The nanobody studied here covers a surface made mostly of loops, together with short helical stretches near the C-terminus of its target, a bacterial DUF59 domain-containing protein. All structures and binding effects described here come from computation, and none has been measured at the bench.

Target: MDASREESPSPPPPDSALAAAPNPGAAPAPAGGPTAPTEQQVWEVLRTCYDPEIPVNIVDLGLVYDIDLRGSTVNLKMTLTAPGCHLGGQIAGDVQTKILSLDGIEEANVELVWDPPWHPSMISAAGKKILGLE

Starting nanobody: QVQLVESGGGLVQAGGSLRLSCAASGSTSGITLTGWYRQAPGKQRELVATIFHFGNLLYADSVKGRFTISRDNAKNTVYLQMNSLKPEDTAVYYCRHLIRRGGEFYNYWGQGTQVTVSS

Predicted complex (target, then binder):
């Protein structure tokens, strides 16, 4: 096992400086066992979650405001591109389901927050490239 | 199919204003975003302004405060109001729609409209 992770990076969250990548230096989690989950694994799974109307994952859109991993519990704060989106509960539920798919996670709490309001400057460089906004 | 037609370009003196229009015809449900882009001779195309389906806006730094993107959904038209024009704004301006259809995303581009700003 491996731990890892991709070989090179302990990547921060997306290139969005506004999201303030919260992983300042990866102490690697142990690999191979049943296992303590890592914040990097949570970020990777969040990159598989997509906005239903914009073809960019929620991390590169800048929708993830905070991840708090404590033991087997993830507390996530995220927002949406528009307040009052009626799909918000469905999106939060899909994100919760995907976090729960990680080995070692027993509880995932996804809170939709609206402060600060999202704006397009929160889109990462990678997200802007995908959208043709460069 | 979607067709985009830009209009409103022309020759204007520095400090002047123009309003560009991007009229869409065909099936336009599912628009995710609309952008204005420009390309000056010998240069790469660059983003000018974007309006997202939800109304959020993004502008290039070089046009912020001078250009305004807006949308009239009843006319299927997106506008670019260009004020305080400078010779460096001279370019062909292109409209782009990104449209979601059946889980896929498609780019549609107009043929462009020339803007020339004389000094």
């Amino acid at each position: 096992m491996d731990a890892s992770r991709e070989e090179s990076p302990s990547p921060p969250p997306p290139d969005s400086a506004l999201a303030a990548a919260p992983n300042p230096g990866a102490a690697p989690a142990p690999a191979g066992g049943p296992t303590a989950p890592t914040e990097q694994q949570v970020w990777e799974v969040l990159r598989t979650c997509y906005d239903p109307e914009i073809p960019v994952n929620i991390v590169d859109l800048g929708l993830v405001y905070d991840i708090d991993l404590r033991g087997s519990t993830v507390n996530l704060k995220m927002t949406l591109t528009a307040p009052g989106c009626h799909l918000g509960g469905q999106i939060a539920g899909d994100v919760q389901t995907k976090i729960l798919s990680l080995d070692g996670i027993e509880e995932a709490n996804v809170e939709l927050v609206w402060d600060p309001p999202w704006h397009p400057s929160m889109i990462s460089a990678a997200g802007k490239k995908i959208l043709g906004l460069e | 199919q979607v067709q985009l037609v830009e209009s409103g370009g022309g020759l204007v003196q520095a400090g002047g204003s123009l309003r560009l229009s991007c009229a869409a015809s065909g099936s336009t449900s599912g628009i995710t975003l609309t952008g204005w882009y420009r390309q000056a001779p010998g240069k790469q195309r660059e983003l000018v302004a974007t309006i997202f389906h939800f109304g959020n806006l993004l502008y290039a730094d070089s046009v912020k405060g001078r250009f305004t993107i807006s949308r009239d959904n009843a006319k299927n038209t997106v506008y670019l109001q260009m004020n305080s024009l400078k010779p460096e704004d001279t370019a062909v301006y292109y409209c782009r729609h990104l449209i979601r259809r059946g889980g896929e995303f498609y780019n549609y581009w107009g043929q462009g409209t020339q803007v020339t700003v004389s000094s």

Residues are numbered sequentially along each chain, without an antibody numbering scheme. Substitutions are always in the nanobody, and each candidate is built from and compared with the incumbent, the best design so far.

The first candidate, L33→Y, is far less likely to bind, by the model. L33 in CDR1 rests against target L131, a natural pairing of aliphatic side chains. With tyrosine the nanobody cannot be placed reliably, perhaps because the larger, polar-tipped ring does not fit. The starting design remains the incumbent.

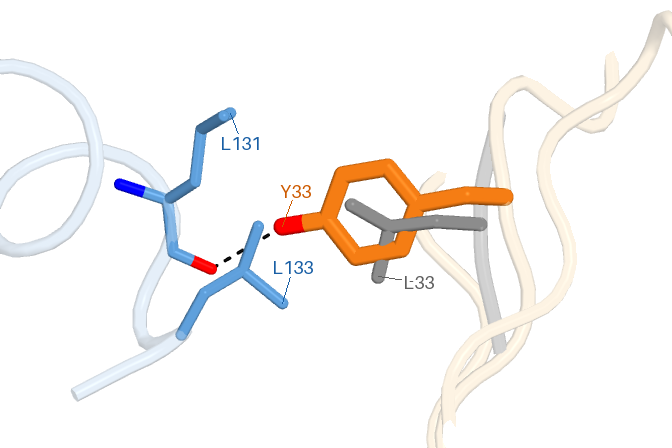
L33→Y near target L131 and L133, with the old side chain gray, the new one orange and target residues blue. The close-ups each come from a single predicted structure, whose polar contacts are dashed; only those that persist from model to model count as bonds in the text.

With L98→R, computed binding drops sharply. L98 in CDR3 lies against target P55, and arginine brings a long, charged side chain to that nonpolar contact. The mismatch is a plausible cause, though there is no trustworthy pose to inspect. Leucine stays.

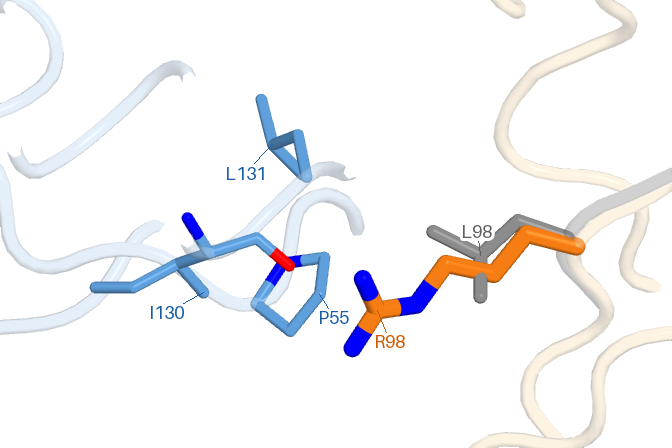
L98→R, laid onto the earlier pose, with target P55, I130 and L131.

T50→S + F54→N raises predicted affinity and becomes the incumbent. In CDR2, S50 only grazes target L133, which threonine leaned on. F54 sat against target T81, whereas N54 hydrogen-bonds to its backbone. Elsewhere, nanobody F52 gains contact with target W118, nanobody H53 meets target I54, and framework L47 forms a backbone hydrogen bond with target E134. The pair may let CDR2 settle more closely, but neither substitution can be credited alone.

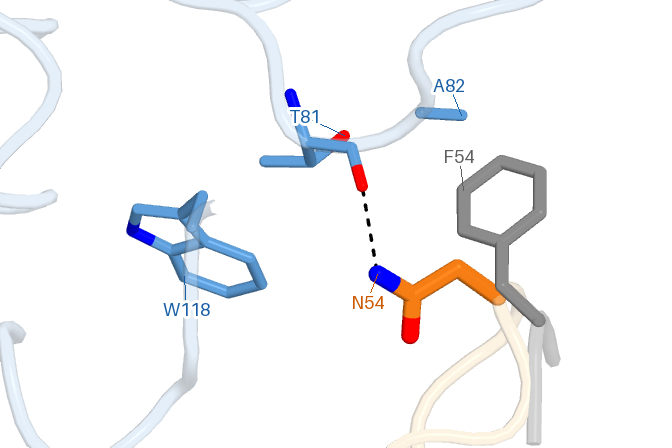
F54→N, with the old binder laid onto the new pose, beside target T81, A82 and W118.

The modelled interface deteriorates badly with T32→L + R100→Q. T32 in CDR1 hydrogen-bonds to the backbone of target E53 and touches target I54; leucine, lacking a hydroxyl, merely rests against E53. In CDR3, Q100 preserves arginine's hydrogen bond to the target P52 backbone but gives up a positive charge near acidic E53. Nanobody L57 also loses its backbone hydrogen bond to target H119. Either substitution could be responsible, and both are dropped.

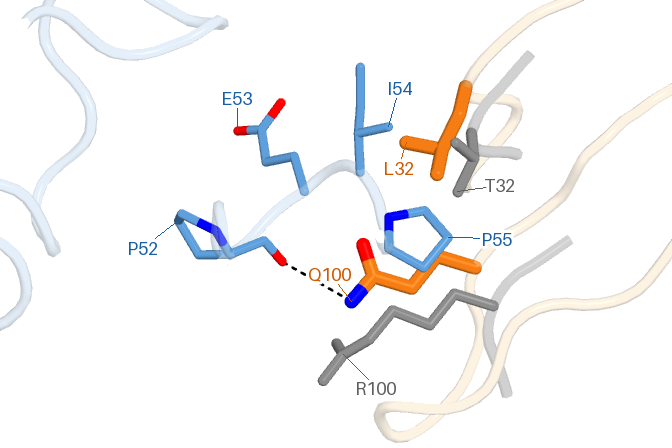
T32→L + R100→Q with target P52, E53, I54 and P55.

On its own, T32→M is expected to hurt. Methionine touches both E53 and I54 on the target but loses the backbone hydrogen bond. Nonpolar contact seems a poor replacement for that bond, and the incumbent stands.

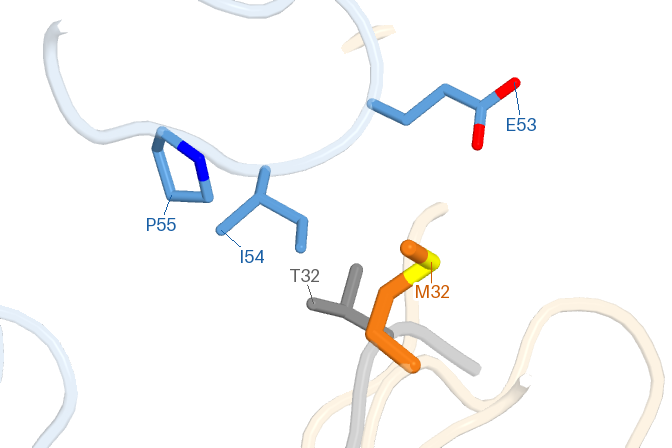
T32→M beside target E53, I54 and P55.

Predicted affinity is lower for L98→I, which is set aside. In the incumbent's pose, leucine just brushes target L131, and isoleucine does the same, while nanobody F105 gains contact with target I54. These contacts do not explain the decline.

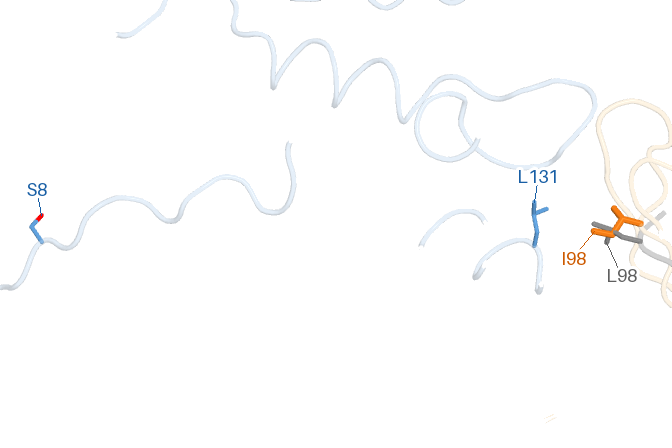
L98→I with target S8 and L131.

For N56→V + R100→Y, computed binding goes far down. N56 in CDR2 lies against target H119 and P120, while valine meets W118 and P120. Y100 rests on target P55 and loses arginine's bond to the P52 backbone. The whole pose shifts: despite new contacts from CDR3, the hydrogen bonds of nanobody T32, L47 and L57 disappear. The cost cannot be divided between the substitutions, and neither is kept.

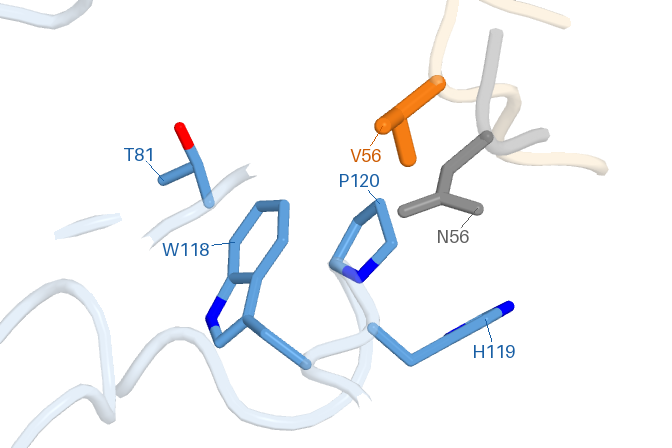
N56→V beside target T81, W118, H119 and P120.

H53→F makes the nanobody more likely to bind, by the model, and gives a new incumbent. The CDR2 histidine touches target E53 and I54 and hydrogen-bonds to T81. Phenylalanine gives up that bond but lies against all of these residues and A82 as well. A nonpolar ring apparently fills this space between target loops well enough to outweigh the lost bond.

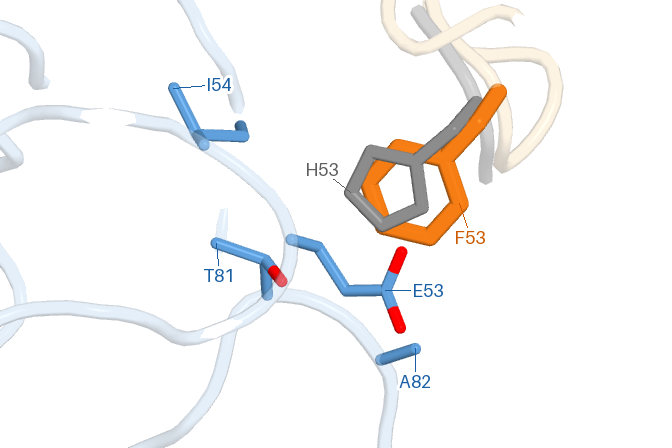
H53→F among target E53, I54, T81 and A82.

Next comes L33→E + F52→W, with much lower predicted affinity. Nanobody L33 now rests on target L133, and glutamate keeps that contact while putting a charge against a hydrophobic side chain. F52 in CDR2 nestles among target I54, W118, P120, I123 and L133. Tryptophan trades W118 for L131, and nanobody L58 loses hold of target L133. Charge, bulk or both may be at fault, and the incumbent is unchanged.

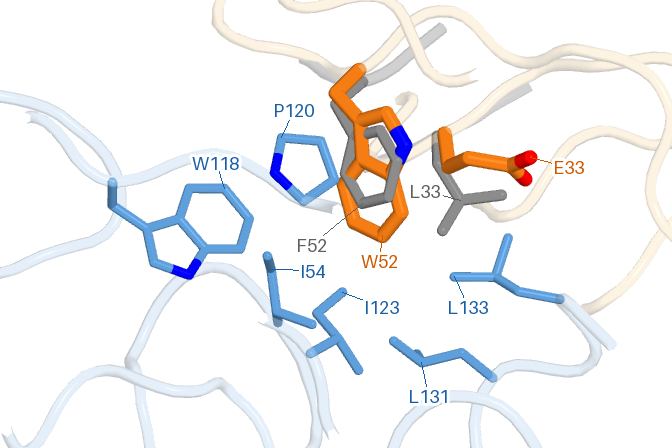
L33→E + F52→W with target I54, W118, P120, I123, L131 and L133.

L33→R + F53→L is expected to hurt severely. Arginine replaces the leucine against target L133, and leucine replaces the ring spanning target E53, I54, T81 and A82. No dependable pose emerges, so the pair is discarded. The result fits a need for a modest nonpolar side chain at nanobody position 33, without isolating that effect.

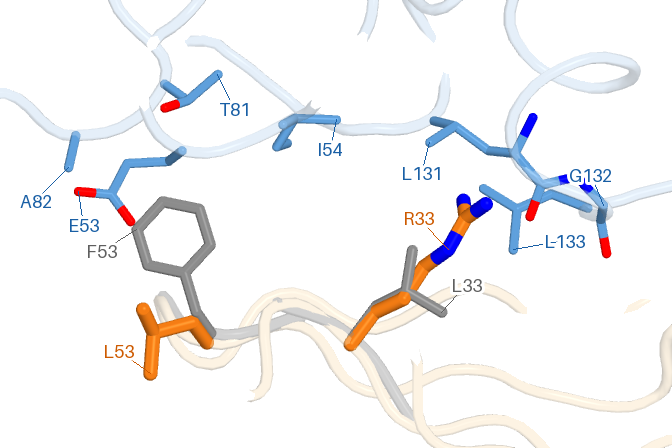
L33→R + F53→L, laid onto the earlier pose, with target E53, I54, T81, A82 and L131 to L133.

Under N54→G + F105→Y, the modelled interface deteriorates. Glycine loses asparagine's hydrogen bond to the target T81 backbone and scarcely reaches A82. Y105 in CDR3 keeps phenylalanine's contacts with target E53 and P55 and adds a bond to the E53 backbone. However, nanobody F53 comes away from target I54, T81 and A82. N54 may help seat its neighbor, though the paired change leaves that uncertain. Neither substitution is carried forward.

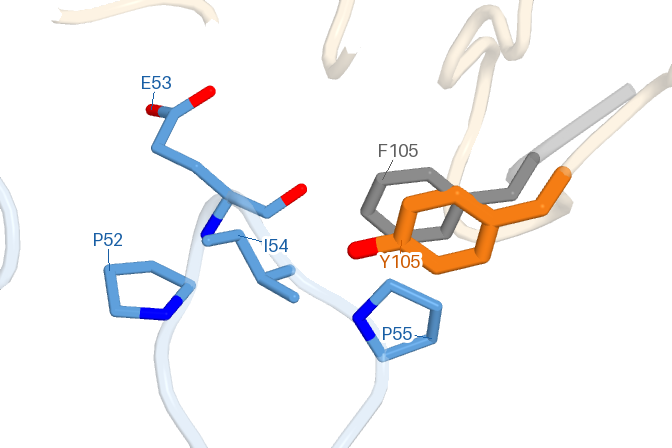
F105→Y beside target P52, E53, I54 and P55.

Computed binding goes up with T32→S, which takes over as the incumbent. Serine retains the hydrogen bond to the target E53 backbone, while shedding a methyl group and the contact with target I54. Together with the leucine and methionine candidates, this suggests that the hydroxyl matters and extra bulk does not help.

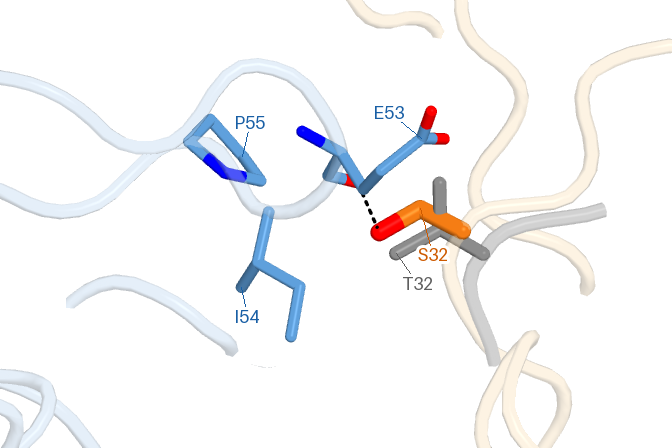
T32→S beside target E53, I54 and P55.

R96→Y leaves the nanobody much less likely to bind, by the model. R96 in CDR3 hydrogen-bonds to the backbone of target L131. A rigid tyrosine probably cannot reproduce arginine's flexible reach, but the placement is too uncertain to tell. Arginine is retained.

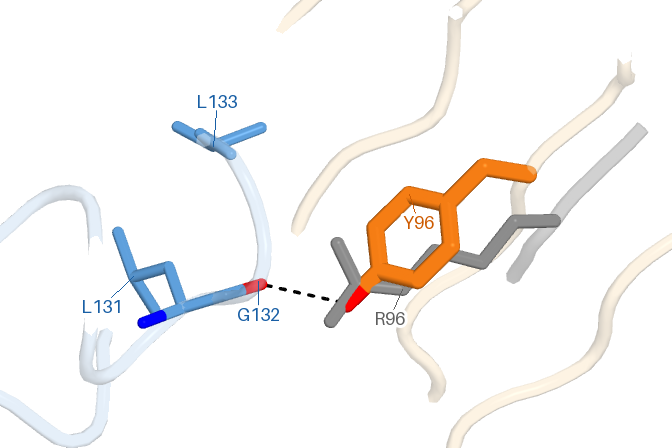
R96→Y near target L131, G132 and L133.

Predicted affinity falls steeply with F52→I, and phenylalanine stays. Isoleucine still meets target P120 and L133 but no longer reaches I54, W118 or I123. Nanobody L47 loses its bond to target E134, and nanobody F53 and N56 each lose contact with part of the target. Hydrophobicity alone seems insufficient here; the ring's size and shape probably support the surrounding interface.

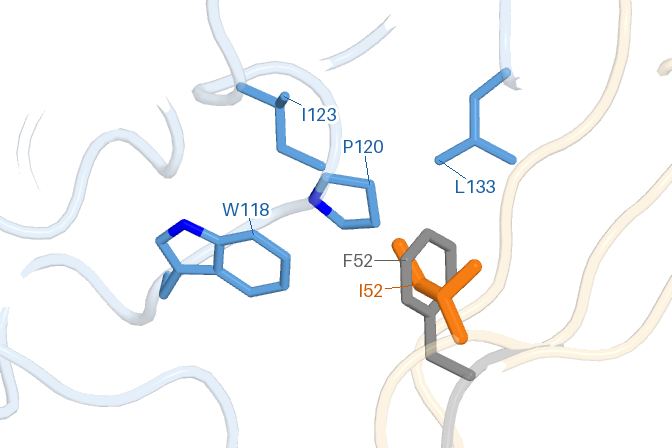
F52→I, with the old binder laid onto the new pose, among target W118, P120, I123 and L133.

S50→G sends computed binding down and is not adopted. Serine's light touch on target L133 disappears, as does the backbone bond from nanobody L57 to target H119, although nanobody L33 gains contact with target L131. Glycine may make CDR2 too flexible, since so faint a direct contact hardly explains the loss.

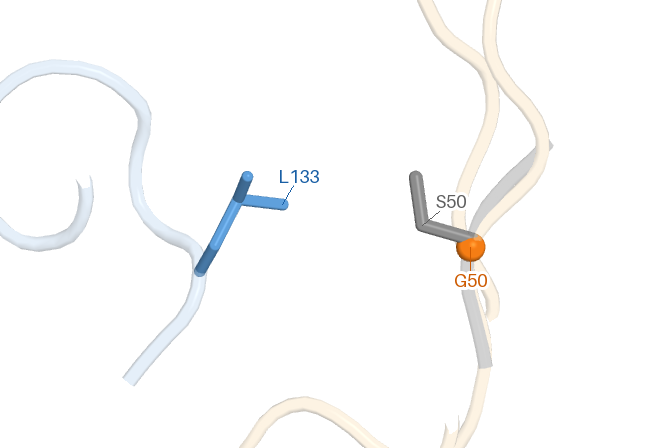
S50→G near target L133.

For F52→V + L57→R, predicted affinity is far lower, and the incumbent holds. Valine removes the ring from the target's hydrophobic cluster, while arginine replaces a CDR2 leucine whose backbone bonds to target H119. The model finds no convincing arrangement of the complex. The isoleucine result makes valine a likely contributor, but arginine's share is unknown.

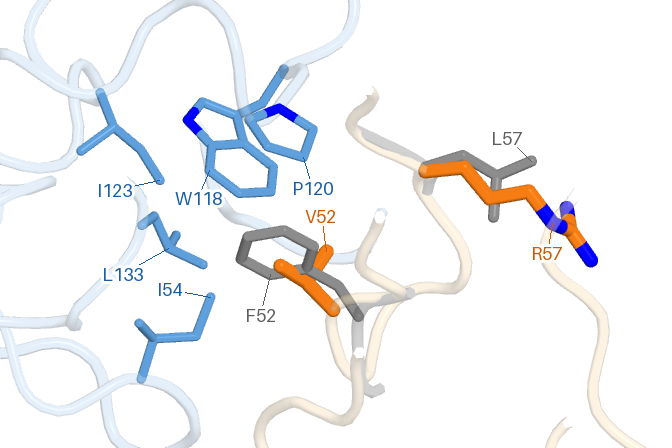
F52→V + L57→R, laid onto the earlier pose, with target I54, W118, P120, I123 and L133.

The best design overall carries T32→S + T50→S + H53→F + F54→N. By the model, it is far more likely to bind than the starting nanobody, and its interface is predicted with confidence.

Final nanobody: QVQLVESGGGLVQAGGSLRLSCAASGSTSGISLTGWYRQAPGKQRELVASIFFNGNLLYADSVKGRFTISRDNAKNTVYLQMNSLKPEDTAVYYCRHLIRRGGEFYNYWGQGTQVTVSS

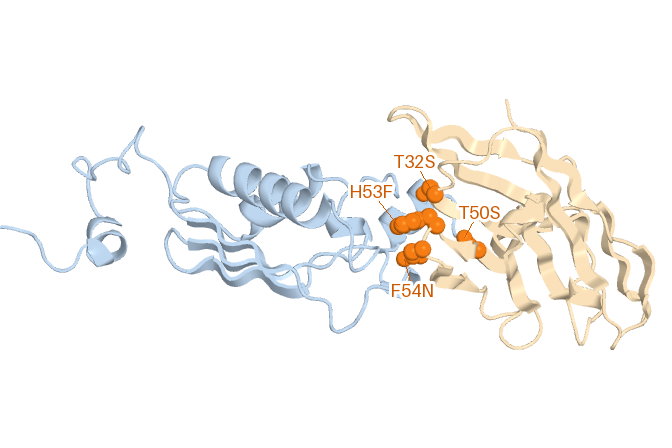
The final complex, with the target pale blue, the nanobody pale orange and the side chains that differ from the start as orange spheres.

For this target, the predictions favor a well-fitted hydrophobic center in CDR2. Nanobody F52 fills the cluster of target I54, W118, P120, I123 and L133, while F53 bridges the target loops bearing I54 and T81. Nanobody L33, L47 and L58 gather around target L133, and L98 and F105 cover target P55.

Around that center, the predictions favor hydrogen bonds to the target's backbone: nanobody S32 to E53, N54 to T81 and R96 to L131. The final model also bonds nanobody Y37 to G132, L47 to E134, L57 to H119 and R100 to P52, with R100 forming a salt bridge to target E53. Support for N54 and R100 comes only from paired substitutions, and Y37, L47 and L58 were never varied.

On the nanobody, the predictions argue against long nonpolar side chains at 32, bulky or charged ones at 33, glycine at 50, aliphatic replacements at 52, tyrosine at 96, and arginine or isoleucine at 98.